Editing a minibinder against a reductase C-terminal domain-containing protein

The starting design is a 78-residue minibinder that lays two helices across the strands and loops of its target, a reductase C-terminal domain-containing protein from Streptomycetaceae.

Target sequence: MALLPADGFVAQFMTQDGGRYTEPLICWREDDTCVYGMVLHKGSLRRAEALNGFLNYRTAEEQAERRLHAVG

Starting design: MEGFSKKELKRILKKLQRNIKKLKKEFKKAKKEYEKAKKEGASKEIIFEKWKAYQKAEGDLMAVKELARRVEEARKAL

The binder's opening loop and helix 1 cover target L4, E30 and V35, while helix 2 runs from target M14 past L55 and Y57 to F9. All structures and binding effects are computed estimates, untested by experiment. Edited positions always belong to the binder.

1. K56->H/R70->F changes helix 2, where K56 grazes target F54, L55 and N56, and R70 lies against target F9 and hydrogen-bonds to the D7 backbone. With these edits, the binder's predicted hold loosens sharply. H56 bonds to the target L55 backbone, but F70 finds no lasting partner. Losing the arginine's contacts may contribute.

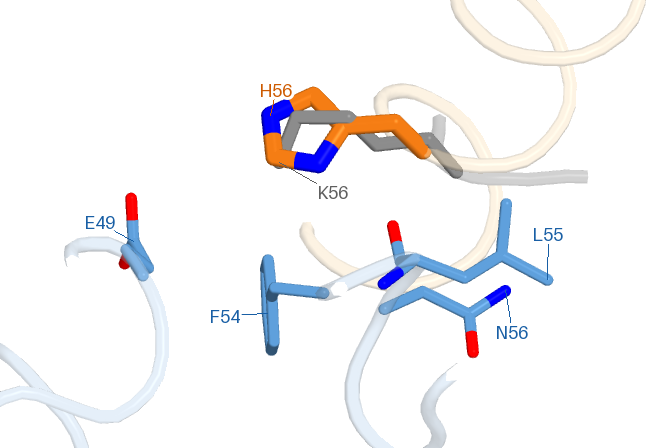
K56->H beside target E49, F54, L55 and N56, with the old side chain gray, the new one orange and target residues blue. Here and below, any dashes link polar atoms that lie close in one sampled model; the discussion ignores those that don't recur across predictions.

2. K15->R/K56->P pairs an edit at lightly engaged K56 with one in helix 1, where K15 salt-bridges target E30 and bonds to the D31 and D32 backbones. The variant shows greatly reduced binding in the model. R15 keeps these contacts and P56 meets target L55 and N56, but binder F48 and W51 leave target M14. Proline plausibly distorts helix 2, though its effect is not isolated.

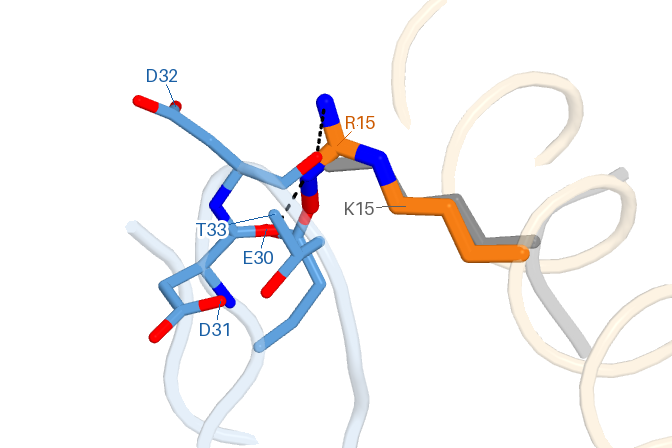
K15->R beside target E30, D31, D32 and T33.

3. K56->R/E58->D replaces K56 along with E58, which salt-bridges target R66. It would seem that the pair leaves predicted affinity higher, and this design becomes the current lead. R56 salt-bridges target E49 and rests against F54, while D58 retains the bridge to target R66. Arginine's broad, charged tip is a likely contributor, but either edit could matter.

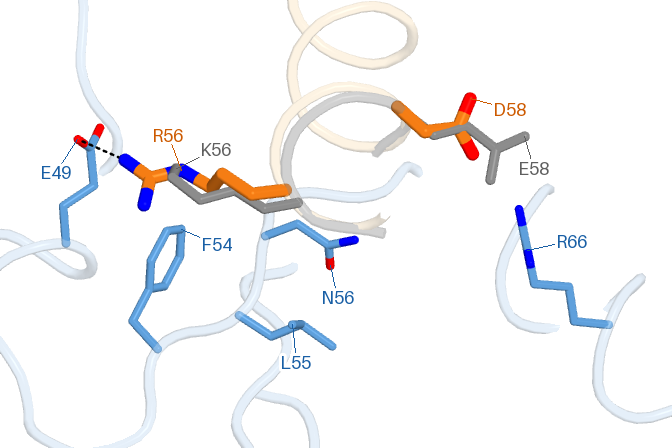
K56->R/E58->D with target E49, F54, L55, N56 and R66.

4. L16->Y enlarges a helix 1 residue resting on target V35. Built into the current lead, the edit loosens predicted binding severely. Y16 still meets V35, but despite gains elsewhere, binder I12, K15 and D60 lose packing against target L4, E30 and Y57, respectively. The ring may be too bulky for the helices to seat as before.

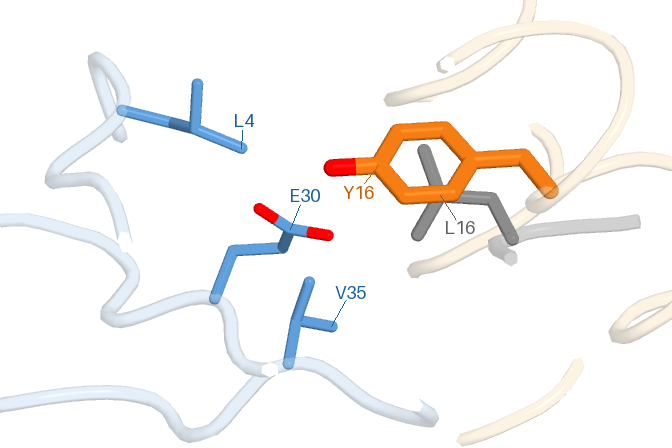
L16->Y near target L4, E30 and V35.

5. K52->A trims a helix 2 lysine lying against target L55. One would expect this design to bind more weakly than the current lead. Alanine scarcely reaches L55, suggesting that the lysine's hydrocarbon stem supplies useful packing.

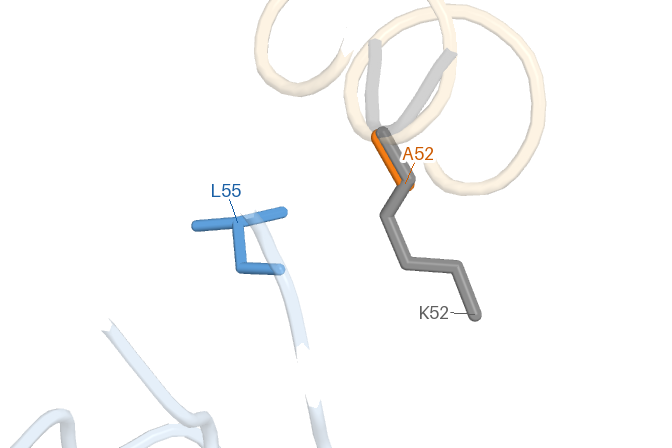
K52->A beside target L55.

6. L67->M replaces a helix 2 leucine nestled against target L4 and W28. Carrying it, the design is probably a much weaker binder than the current lead. M67 keeps W28 but trades L4 for target V35, and binder K15 loses its bond to target D31. Branched leucine may fit this hydrophobic patch better than flexible methionine.

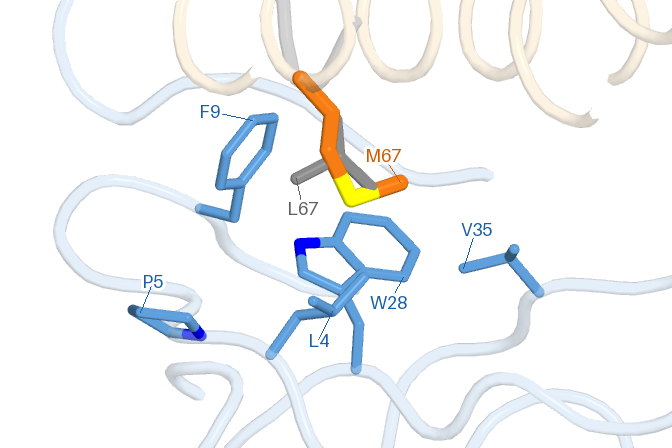
L67->M among target L4, P5, F9, W28 and V35.

7. D60->L/E66->R removes two helix 2 acids: D60 hydrogen-bonds to the target Y57 backbone, and E66 lies against target F9 and T59. With both edits, the modelled hold slackens greatly. The new side chains keep the local packing, but leucine cannot make the hydrogen bond, and binder Q55 loses its backbone bond to target N56. The missing bonds or the altered charge could be responsible.

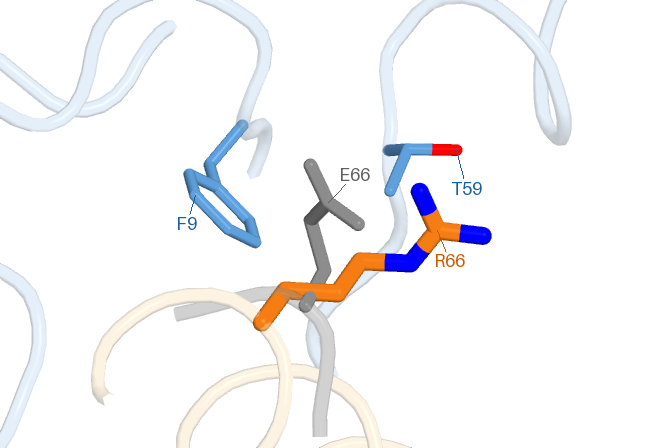
E66->R beside target F9 and T59.

8. L16->M/R56->W replaces the leucine on target V35 and the arginine engaging target E49 and F54. This variant shows far poorer predicted binding. The model cannot place the binder reliably, so contacts offer no explanation, although tryptophan has no charge to pair with E49.

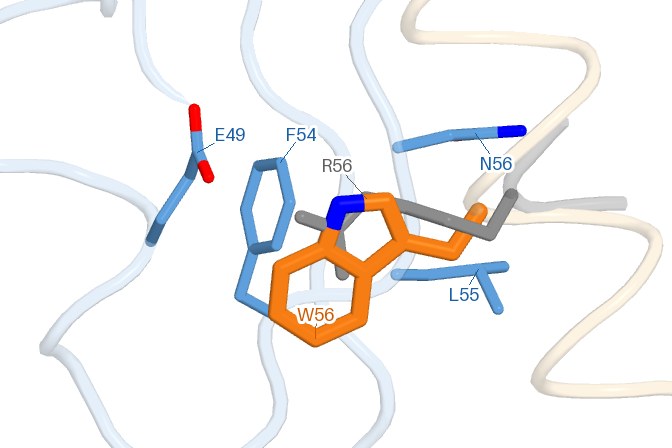
R56->W with target E49, F54, L55 and N56.

9. D60->K/A63->L changes the aspartate bonded to target Y57 and a helix 2 alanine facing target F9, W28 and Y57. The edits appear to leave computed affinity much lower. K60 reaches target E49 and the V35 backbone, and L63 adds target R58, but the binder shifts and its R11 and K15 lose their bridges to target E30. Accommodating the larger side chains probably disturbs helix 1.

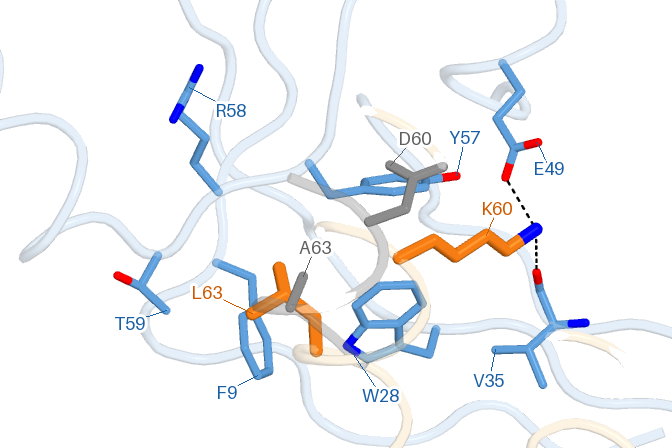
D60->K/A63->L among target F9, W28, V35, E49, Y57 and R58.

10. F4->W/F48->L alters F4, in the opening loop against target A2 and L4, and F48, in helix 2 against target M14. Introduced into the current lead, the pair weakens predicted binding. W4 keeps the same partners, whereas L48 only skims M14. Reduced cover of that methionine is a plausible cause, though the edits are not separated.

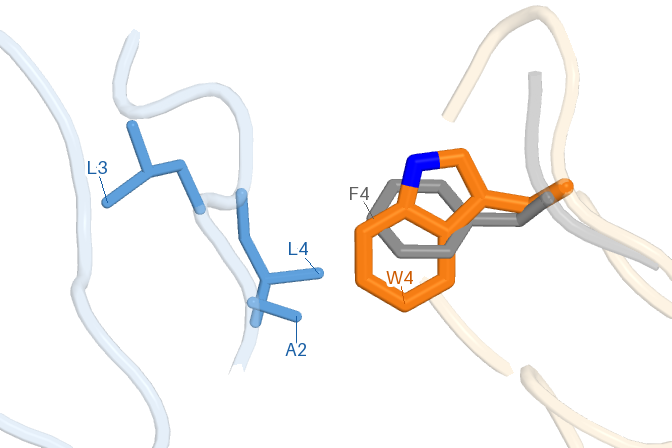
F4->W beside target A2, L3 and L4.

11. N19->Q lengthens a helix 1 amide that just brushes target V35. One would expect this design to bind more tightly than the current lead, which it replaces. Q19 hydrogen-bonds to the V35 backbone, and binder K15 gains contact with target T33. The extra methylene apparently brings the amide within bonding distance.

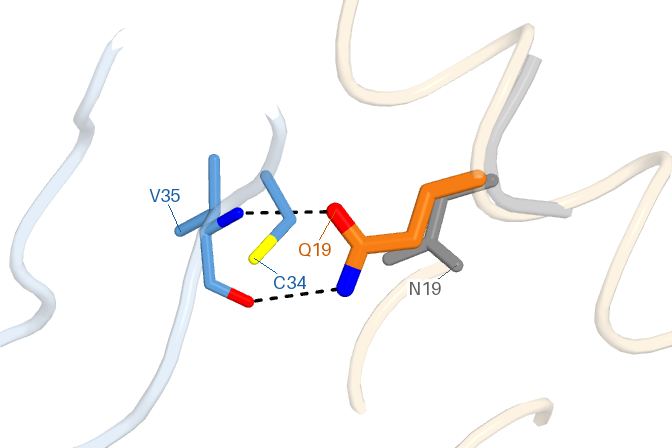
N19->Q beside target C34 and V35.

12. R70->E reverses the charge of the residue spanning target F9 and the D7 backbone. Carrying this edit, the design probably binds far more weakly than the current lead. E70 makes no persistent contact, like F70 earlier. Arginine likely suits the site because it can both lie along a ring and donate a hydrogen bond.

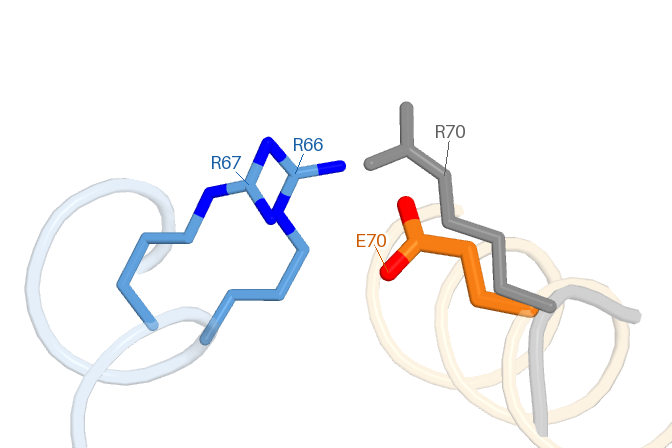
R70->E with target R66 and R67, the old binder overlaid on the new pose.

13. K36->Q edits a helix 1 lysine with no stable target partner. With it, the predicted hold is essentially unchanged, and the current lead stays. Q36 also stays clear of the target, which probably explains the indifference.

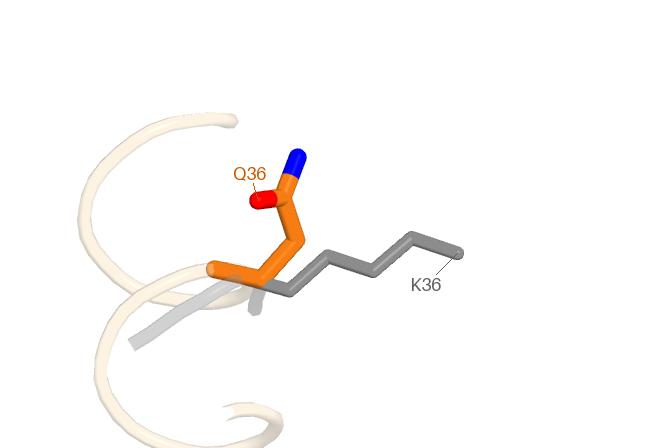
K36->Q, with no target residue near enough to draw.

14. A63->V adds bulk where alanine sits against target F9 and Y57. The variant shows reduced binding in the model. V63 touches more of the target, adding W28 and R58, yet the aromatic cluster may leave comfortable room only for a methyl group. Valine also favors helices less than alanine does.

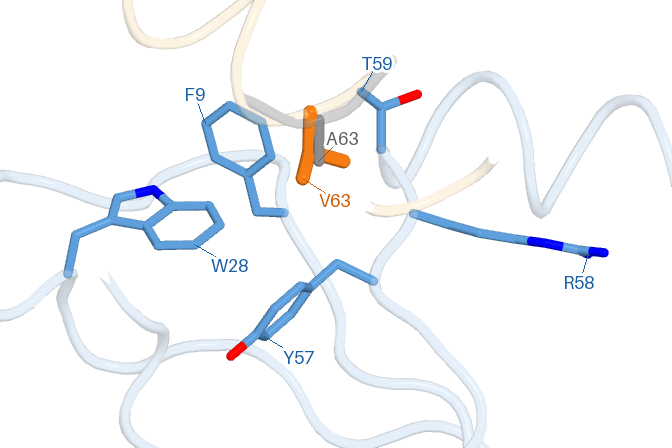
A63->V among target F9, W28, Y57, R58 and T59.

15. Q55->E/V64->I changes helix 2, where Q55 touches target L55 and hydrogen-bonds to N56 and R58, and V64 has no regular partner. It would seem that these edits raise predicted affinity, and both enter the current lead. E55 salt-bridges target R58 and R66 and adds a bond to N56, while I64 reaches target W28. Charge pairing and hydrophobic packing may both help.

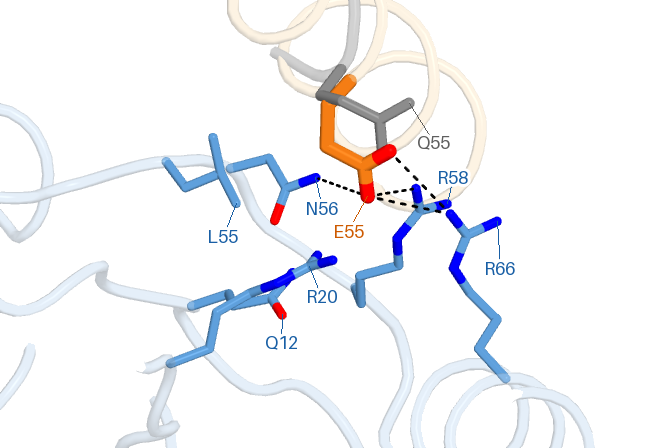
Q55->E among target Q12, R20, L55, N56, R58 and R66.

16. I12->L moves the branch of a helix 1 side chain lying on target L4 and E30. Placed in the current lead, the edit roughly preserves predicted binding and is not kept. L12 holds both partners while nearby contacts reshuffle, suggesting that either isomer fits.

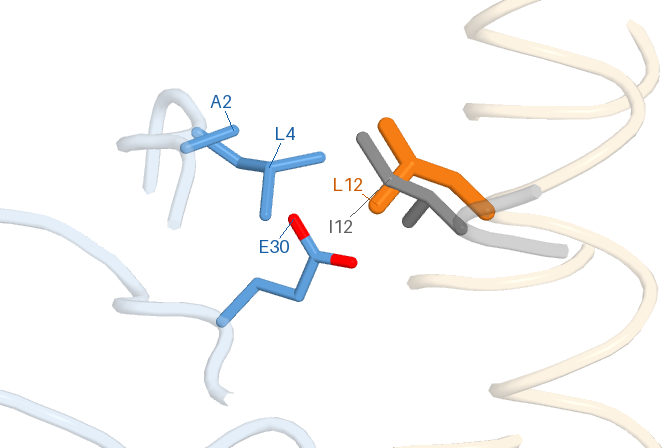
I12->L beside target A2, L4 and E30.

17. Q19->F/E55->Q replaces the amide bonded to the target V35 backbone and the acid bridging target R58 and R66. One would expect weaker binding than with the current lead. F19 merely grazes V35, and Q55 hydrogen-bonds to R58 but forms neither salt bridge. Both losses of polar contact could contribute.

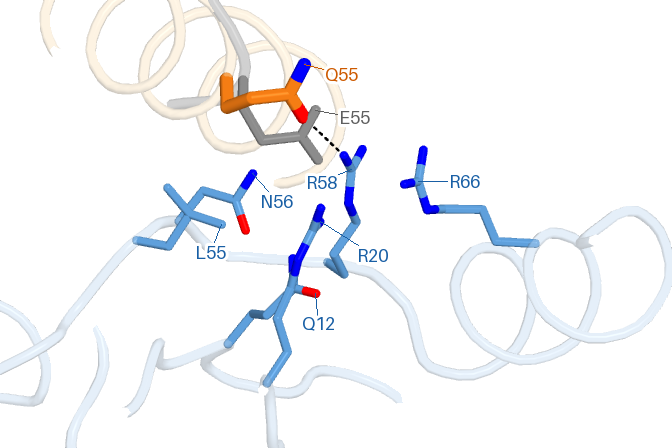
E55->Q among target Q12, R20, L55, N56, R58 and R66.

The best overall is design 15, carrying N19->Q/Q55->E/K56->R/E58->D/V64->I. It is predicted to bind far better than the start, with a confidently modelled interface.

Final design: MEGFSKKELKRILKKLQRQIKKLKKEFKKAKKEYEKAKKEGASKEIIFEKWKAYERADGDLMAIKELARRVEEARKAL

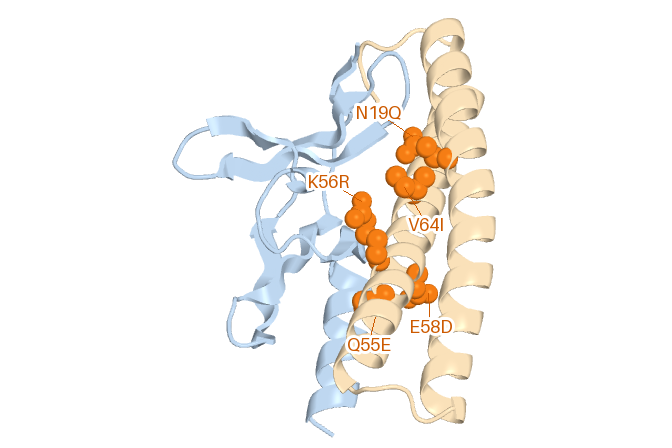
The final complex, with the target pale blue, the binder pale orange and side chains that differ from the start as orange spheres.

The predictions favor a binder that matches the target's charges: basic residues at 11 and 15 for target E30, arginine at 56 for target E49, and acids at 55 and 58 for target R58 and R66. They also favor hydrogen bonds to the target backbone, from binder Q19 to V35, D60 to Y57 and R70 to D7.

For packing, they favor leucines at binder positions 16 and 67, isoleucine or leucine at 12, a small alanine at 63 and a long side chain at 52. Aromatics at 48 and 51 over target M14 and isoleucine at 64 against target W28 probably help too. They disfavor tyrosine at 16, extra bulk at 63, methionine at 67 and an acid at 70. On the evidence of paired edits only, proline or a ring at 56 and replacement of D60 are also best avoided.